# A nanobody against an HPt domain from Flavobacteriales

The target is a Flavobacteriales protein containing a histidine phosphotransfer (HPt) domain. The site is a helical surface where hydrophobic side chains such as Phe20, Leu23 and Met24 lie among polar and charged ones such as Glu26, Ser30 and Lys34. Every structure and binding outcome here is computed, and none has been measured.

Target sequence: MEKLYTRKNLEVIANGDDSFVKLMLETFYSSCRKAMEEVKEALVSEDFETIGKIAHKIKPSVDTVAPALSESVRKVEAIPDNNDVELVQLFVESLSATLDQLQTDLG

Starting nanobody: QVQLAESGGGLVQPGGSLRLSCSASGGDLDFDAMGWYRQAPGKQRELVASILLDPSGKTNYADSVKGRFTISRDNVEKRVYLEMNNLKPEDTAVYYCNAIKGLKQYWGQGTQVTVSS

Here is the predicted structure of the unmutated complex.
Amino acid sequence: MEKLYTRKNLEVIANGDDSFVKLMLETFYSSCRKAMEEVKEALVSEDFETIGKIAHKIKPSVDTVAPALSESVRKVEAIPDNNDVELVQLFVESLSATLDQLQTDLG
Amino acid sequence: QVQLAESGGGLVQPGGSLRLSCSASGGDLDFDAMGWYRQAPGKQRELVASILLDPSGKTNYADSVKGRFTISRDNVEKRVYLEMNNLKPEDTAVYYCNAIKGLKQYWGQGTQVTVSS
């Protein structure tokens, strides 16, 4: 199965401490699941400012763990300026697929 | 600025118990995880225990402390505790509190635990 996330940048941060890499991946999973739920709720209420703030908050983690989503998270960060809901939905779908693979690998 | 403060270290006899506490203050305290590391002289720092601060409260322990140490949390006061039972001389180390928010780590100053007769 094609890998949707990377450990490489975390390995540098952790100085080769594999148990710390695993802990950081678990925190990435938890924080991004929470962020996705908040985005879904904000979409229902059409609160695009909140969606942009959530994207801004998780952007460094996405750049580090799931860099294939780096452009997508920035488009979502800019959503208050254009209201392109399809970009938000695509990001949520892509991040969900990444998190599903990560959860399987973390066991 | 986030600051972590450890307390509860000290000198104890083999078989004894200690309870470490770590409190957080300043800055943004919405951490993703907290935990304890330890470092003995001449050895590498090692993870002792960690706890996720999400609703799962998932814990992890080093094999060397499983069954003897228990990590717990107080999310309201942003505290984490390490209950250490049946202490052994090899548990002697400086214990550091750690917190994680996104990619950032925060560290306490450390508290000495010495297990000796």

Numbering is sequential along each chain and follows no antibody scheme. Each round mutates the nanobody and compares it with the reference, the best design so far.

## Round 1: K58N and L103S

With K58N in CDR2 and L103S in CDR3, predicted binding is weaker. Lys58 forms a salt bridge with target Glu26, and Leu103 rests against target Met24, Pro60 and Thr64. The variant has no reliable pose, and losing either the charge or the hydrophobic bulk could be responsible.

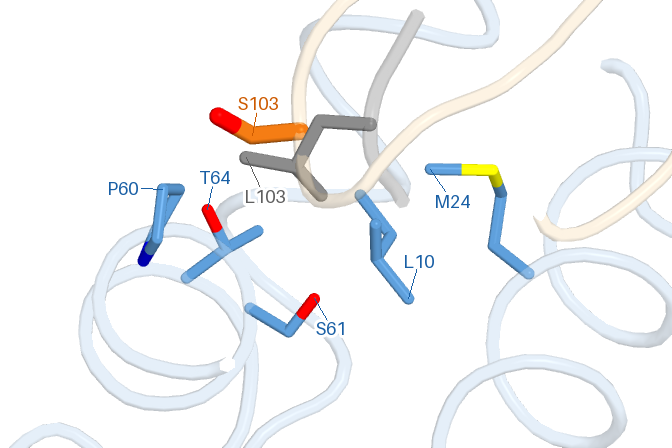
L103S beside target Met24, Pro60 and Thr64, with the old side chain gray, the new one orange and target residues blue. Here and below, any dashes link polar atoms that lie close in one sampled model; the text counts only contacts that most of the models share.

## Round 2: D32G and G102F

D32G in CDR1 and G102F in CDR3 strengthen predicted binding and are carried forward. Gly32 gives up Asp32's packing on target Thr27. Where Gly102 only grazes the surface, Phe102 lies against target Ser31, Lys57 and Ile58, plausibly filling empty space. Binder Leu103 trades target Pro60 for Leu10.

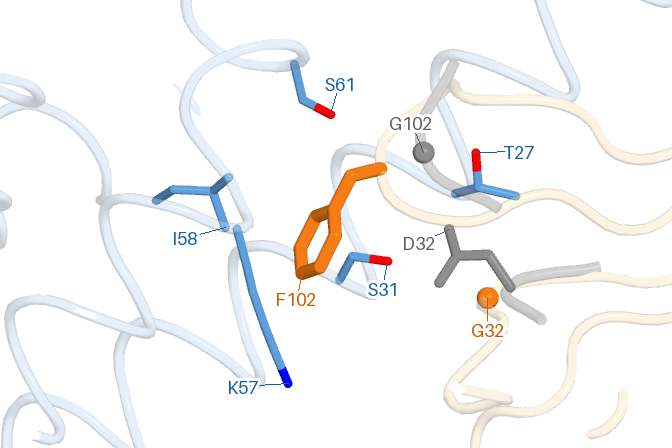
G102F and D32G with target Thr27, Ser31, Lys57 and Ile58.

## Round 3: D30N and L52I

Predicted binding weakens with D30N in CDR1 and L52I in CDR2. An amide cannot keep Asp30's salt bridge to target Lys34, while isoleucine reshapes a side chain that meets target Glu26. The docking is uncertain, so neither effect can be traced.

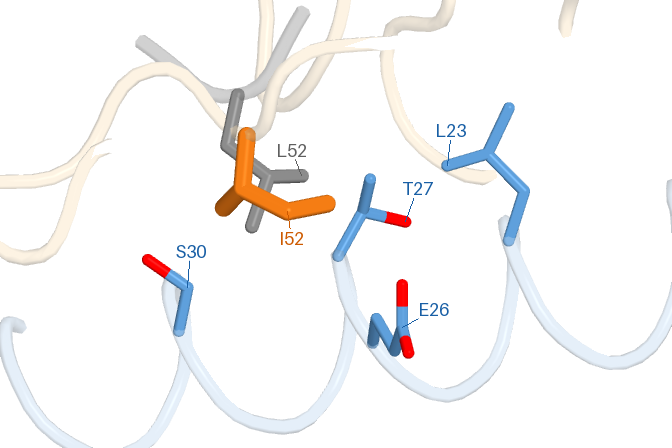
L52I near target Leu23, Glu26 and Thr27.

## Round 4: A33Y

A33Y alone, in CDR1, makes predicted binding much weaker. Ala33 lightly touches target Leu23 and Thr27. No dependable complex emerges with tyrosine, suggesting that there is too little room for a ring.

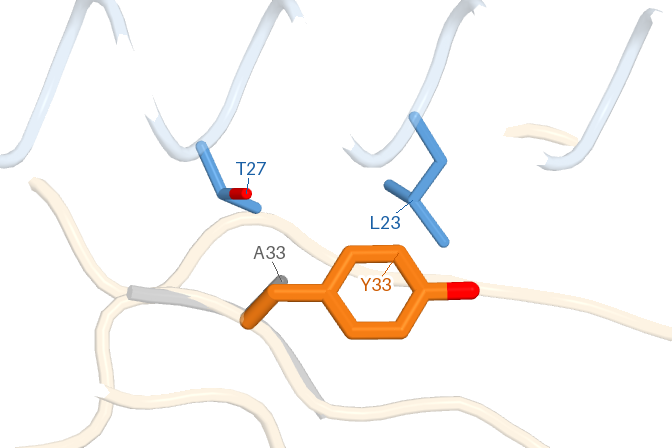
A33Y laid onto the earlier design's pose, beside target Leu23 and Thr27.

## Round 5: F102G and L103K

The CDR3 pair F102G and L103K gives far weaker predicted binding and no settled pose. Glycine removes the ring from target Ser31, Lys57 and Ile58. Lysine brings a charge to where leucine meets target Leu10 and Met24, which is probably costly to bury.

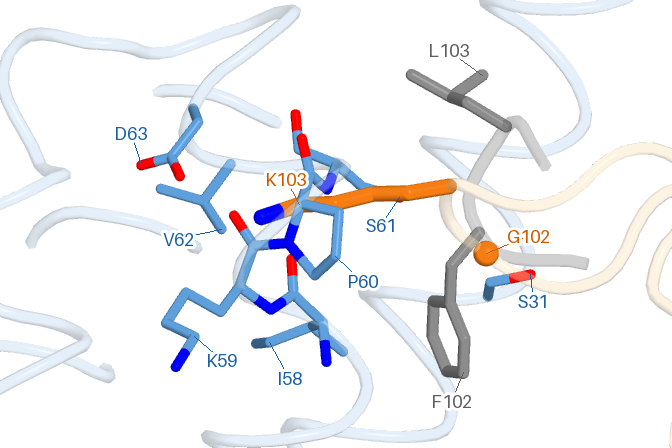
L103K and F102G laid onto the earlier design's pose, near target Ser31, Ile58, Pro60 and Ser61.

## Round 6: D30E and L103E

For D30E with L103E, predicted binding is weaker, and the placement is unreliable. Glu30 keeps the charge that pairs with target Lys34 but lengthens its reach. Glu103 replaces leucine's largely nonpolar packing with a carboxylate, perhaps the greater disturbance.

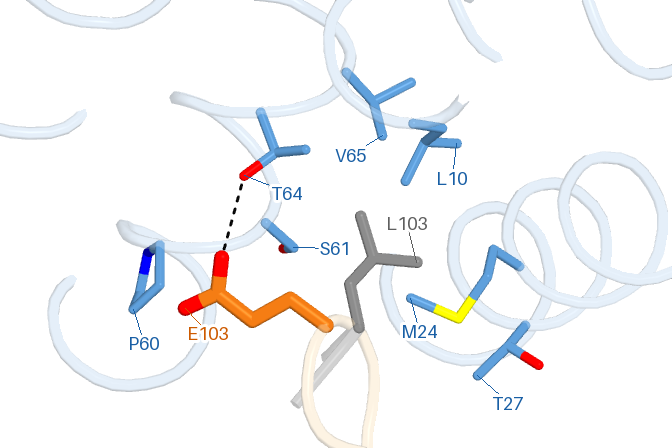
L103E among target Leu10, Met24, Ser61 and Thr64.

## Round 7: G32D and L52P

Combining G32D with L52P weakens predicted binding. Aspartate restores the starting side chain near target Thr27. Proline removes the leucine lying against target Glu26 and may distort CDR2, though the model offers no trustworthy pose to check.

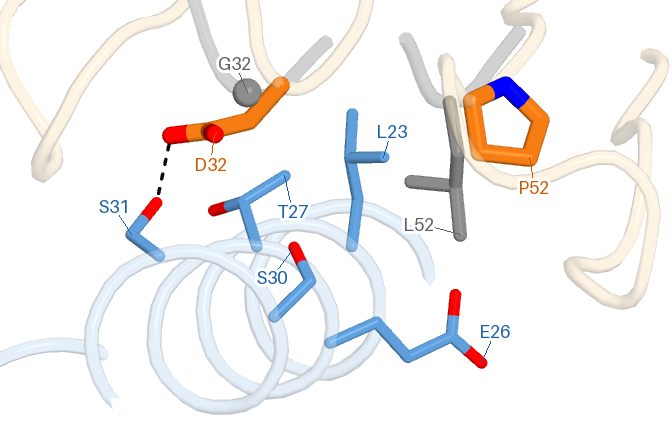
G32D and L52P near target Glu26, Thr27 and Ser31.

## Round 8: G32D

On its own, G32D strengthens predicted binding and enters the reference. Asp32 sits against target Thr27, which glycine only brushes. Binder Ile100 gains target Met24, while Leu103 leaves target Leu10. This result points to proline as the liability in round 7 and to Phe102 as the benefit in round 2.

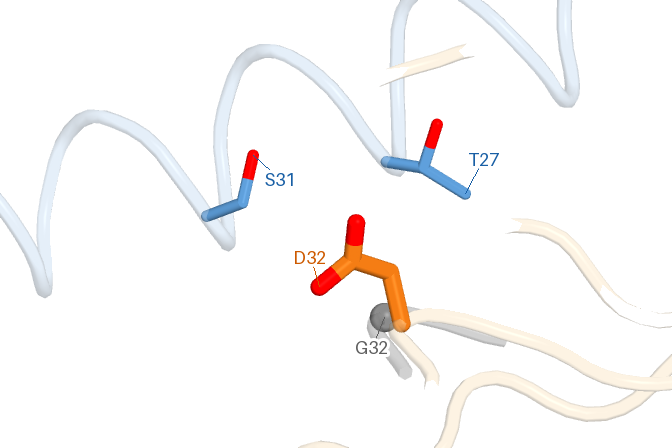
G32D beside target Thr27 and Ser31.

## Round 9: S50R and L52N

Predicted binding is much weaker with S50R and L52N in CDR2, and the complex is poorly defined. Ser50 fits against target Leu23, where a long, charged arginine may not fit. Asn52 also gives up leucine's nonpolar surface beside target Glu26.

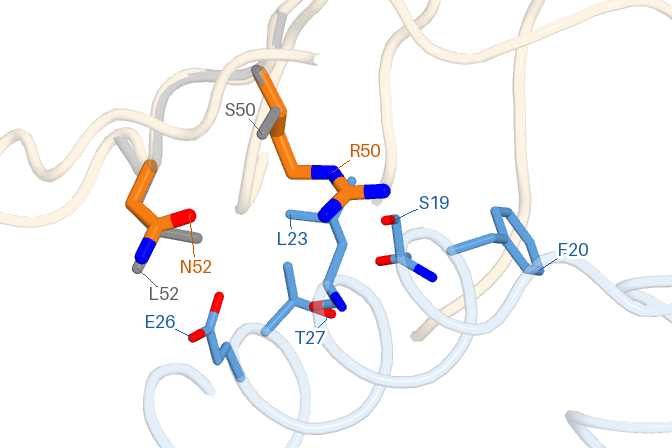
S50R and L52N laid onto the earlier design's pose, near target Phe20, Leu23 and Glu26.

## Round 10: D32E and D54N

D32E and the CDR2 mutation D54N lead to weaker predicted binding. Glu32 keeps target Thr27 and adds Ser31, but Asn54 loses Asp54's hydrogen bond to target Ser30. That loss may outweigh both the added packing and the separation of binder Lys58 from the like-charged target Lys22.

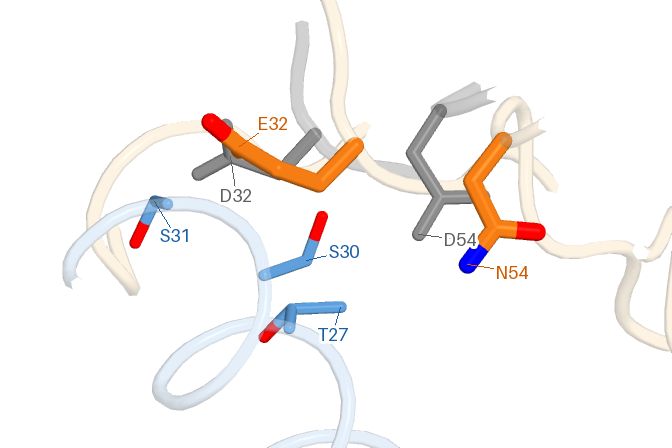
D32E and D54N with target Thr27, Ser30 and Ser31.

## Round 11: K101L and F102Q

With K101L and F102Q in CDR3, predicted binding is stronger, and the variant becomes the reference. Gln102 retains phenylalanine's packing on target Lys57 and Ile58 and hydrogen-bonds to both Ser31 and Ser61, where Phe102 bonds only to Ser61, through the backbone. An amide seems suited to this partly polar spot. Binder Asp30 also gains a salt bridge to target Lys57. Neither Lys101 nor Leu101 makes a steady target contact, though an indirect contribution remains possible.

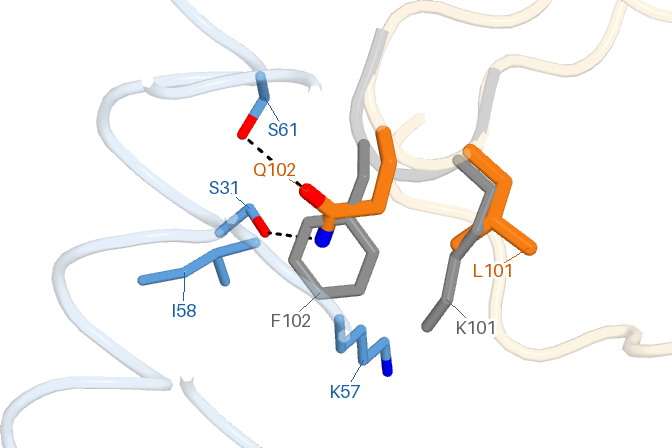
F102Q and K101L with target Ser31, Lys57, Ile58 and Ser61.

## Round 12: D32N and L103Y

Pairing D32N with L103Y leaves predicted binding far weaker, without a credible pose. Asn32 removes a charge beside target Thr27. Tyrosine may be too large for the space leucine fills among target Met24, Ser61 and Thr64.

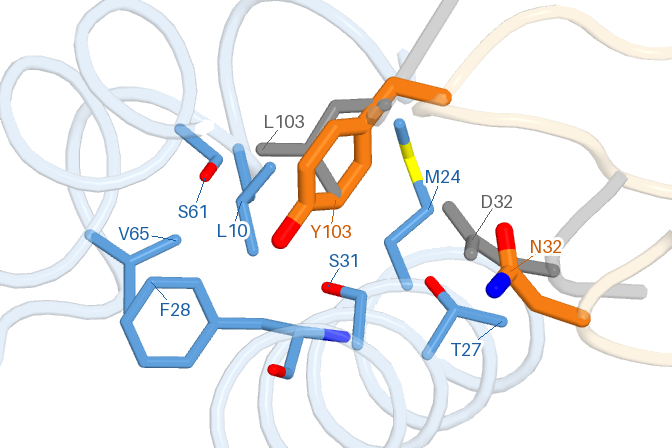
L103Y and D32N with target Met24, Thr27, Ser31 and Ser61.

## Round 13: A33F and Q105M

A33F and the CDR3 mutation Q105M sharply weaken predicted binding. Met105 touches target Phe20 and Met24, as glutamine does. Phe33 presses on target Leu23 and Thr27, but binder Asp32 shifts from Thr27 to Ser31, Ser50 leaves Leu23, and framework Asn60 loses its hydrogen bond to target Glu26. Given round 4, the ring probably crowds out its neighbors.

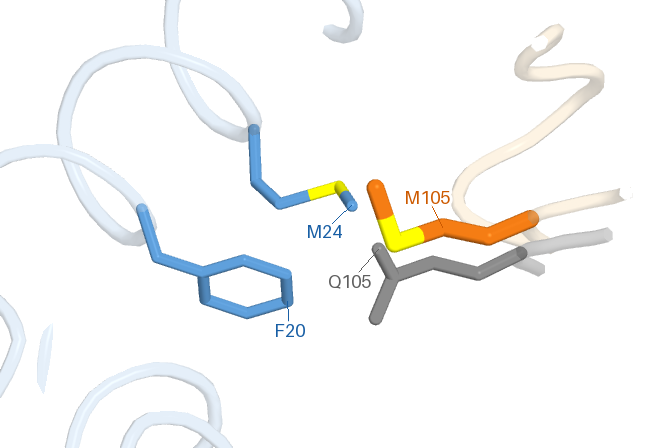
Q105M beside target Phe20 and Met24.

## Round 14: L52I and D54Y

Predicted binding grows stronger with L52I and D54Y, and both are kept. Ile52 extends leucine's contact with target Glu26 to Leu23 and Thr27. Tyr54 holds target Ser30 through a backbone hydrogen bond and lies against Arg33 and Lys34, whose long side chains can accommodate an aromatic ring. Binder Asp32 gains a hydrogen bond to target Ser31, while Asn60 loses its bond to Glu26. The broader packing plausibly explains the gain, but the two mutations cannot be separated.

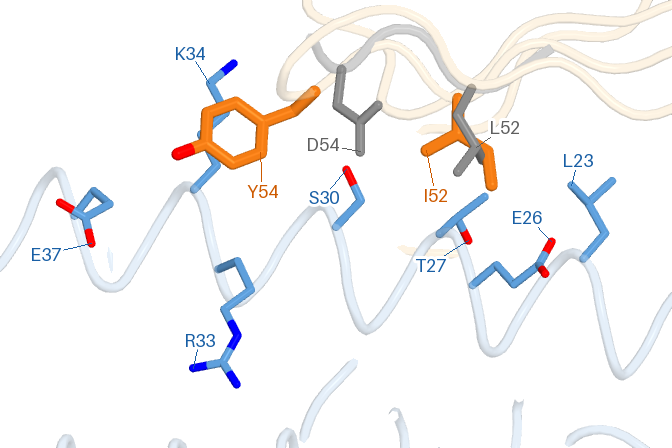
L52I and D54Y with target Leu23, Glu26, Thr27, Ser30, Arg33 and Lys34.

## Round 15: Y54E and Q105H

Y54E together with Q105H yields much weaker predicted binding. Glu54 keeps the backbone bond to target Ser30 and exchanges the ring's packing for a salt bridge to Lys34. His105 adds target Phe20 to Met24, while binder Ile52 loses target Leu23. A likely exposed ion pair may be poor compensation for the lost packing.

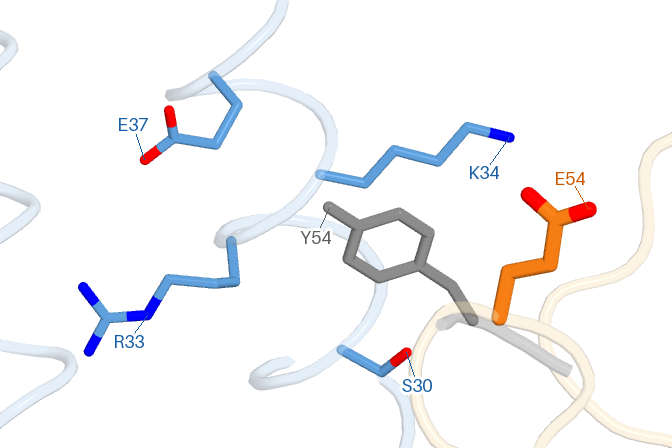
Y54E near target Ser30, Arg33 and Lys34.

## Round 16: I52N and Q102F

Under I52N and Q102F, predicted binding is far weaker. Asn52 only skims target Leu23, Glu26 and Thr27, and Phe102 lacks glutamine's hydrogen bond to target Ser31. Binder Leu103 gains target Phe28, but Asp30, Tyr54 and Gln105 lose target Lys57, Arg33 and Met24, respectively. The interface appears to loosen across all three loops.

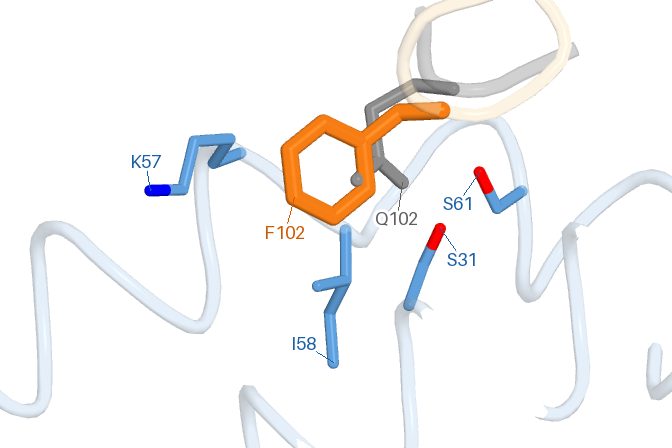
Q102F with target Ser31, Lys57, Ile58 and Ser61.

## Round 17: S50L and Y54K

S50L and Y54K weaken predicted binding greatly, leaving the pose in doubt. Leucine may overfill serine's space against target Leu23. Lysine replaces the ring with a positive charge that target Arg33 and Lys34 would be expected to repel.

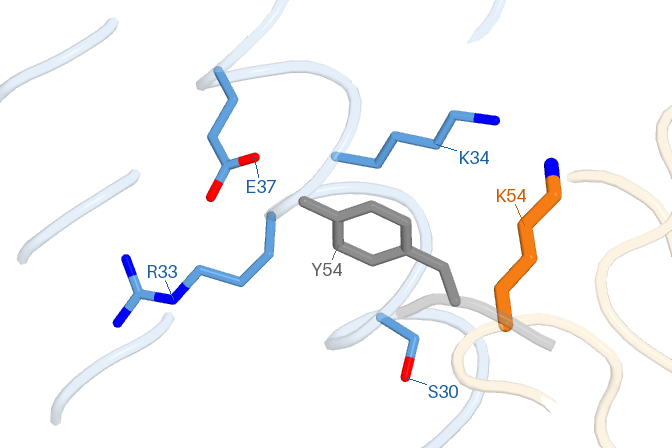
Y54K near target Ser30, Arg33 and Lys34.

## Round 18: I52K and Q105I

Much weaker predicted binding follows I52K and Q105I. Lys52 keeps target Leu23 and forms a salt bridge with Glu26, but loses Thr27. Binder Lys58 loses its own bridge to Glu26, so one ion pair seems merely to replace another. Ile105 adds target Phe20 and Tyr54 packs against target Ser30, yet Tyr54 leaves Arg33 and Asp32 loses its hydrogen bond to Ser31.

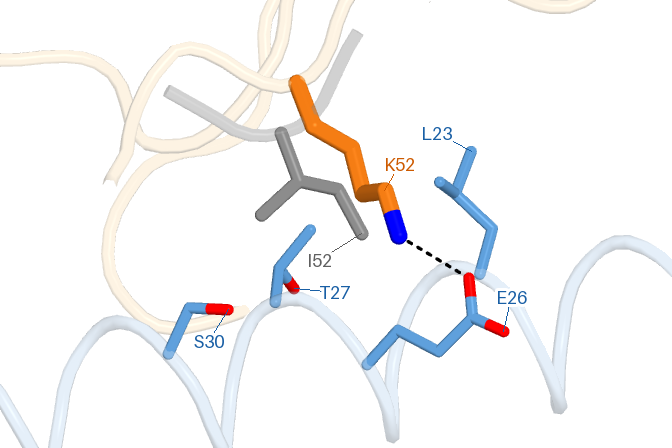
I52K beside target Leu23, Glu26 and Thr27.

## The final design

The best design comes from round 14 and differs from the start by L52I, D54Y, K101L and G102Q. Its predicted binding is far stronger than the starting nanobody's, and its interface is modelled with confidence.

Final nanobody: QVQLAESGGGLVQPGGSLRLSCSASGGDLDFDAMGWYRQAPGKQRELVASIILYPSGKTNYADSVKGRFTISRDNVEKRVYLEMNNLKPEDTAVYYCNAILQLKQYWGQGTQVTVSS

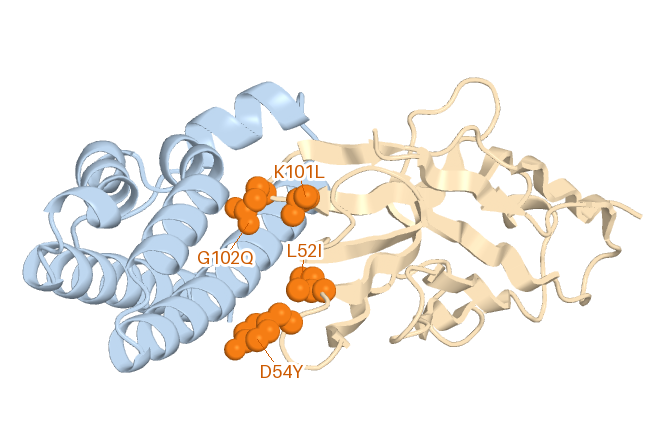
The whole final complex, with the target pale blue, the binder pale orange and side chains that differ from the start as orange spheres.

## What this target wants

The predictions favor hydrophobic packing around target Leu23 and Met24, supplied by binder Ile52, Ile100 and Leu103, with Gln105 alongside. They also favor a ring at position 54 against target Arg33 and Lys34, and glutamine at 102, which both packs and hydrogen-bonds to target Ser31 and Ser61. Complementary polar groups complete the interface: binder Asp30 pairs with target Lys34 and Lys57, Asp32 bonds to target Ser31, and Lys58 pairs with target Glu26.

The predictions argue against rings at binder position 33, larger side chains at 50, proline or polar residues at 52, and polar, charged or aromatic replacements for Leu103. Most of these appear only in paired mutations, so the evidence is firmest for keeping Ala33 small and Asp32 in place. A new salt bridge or extra contact is not enough to strengthen predicted binding when neighboring interactions are lost with it.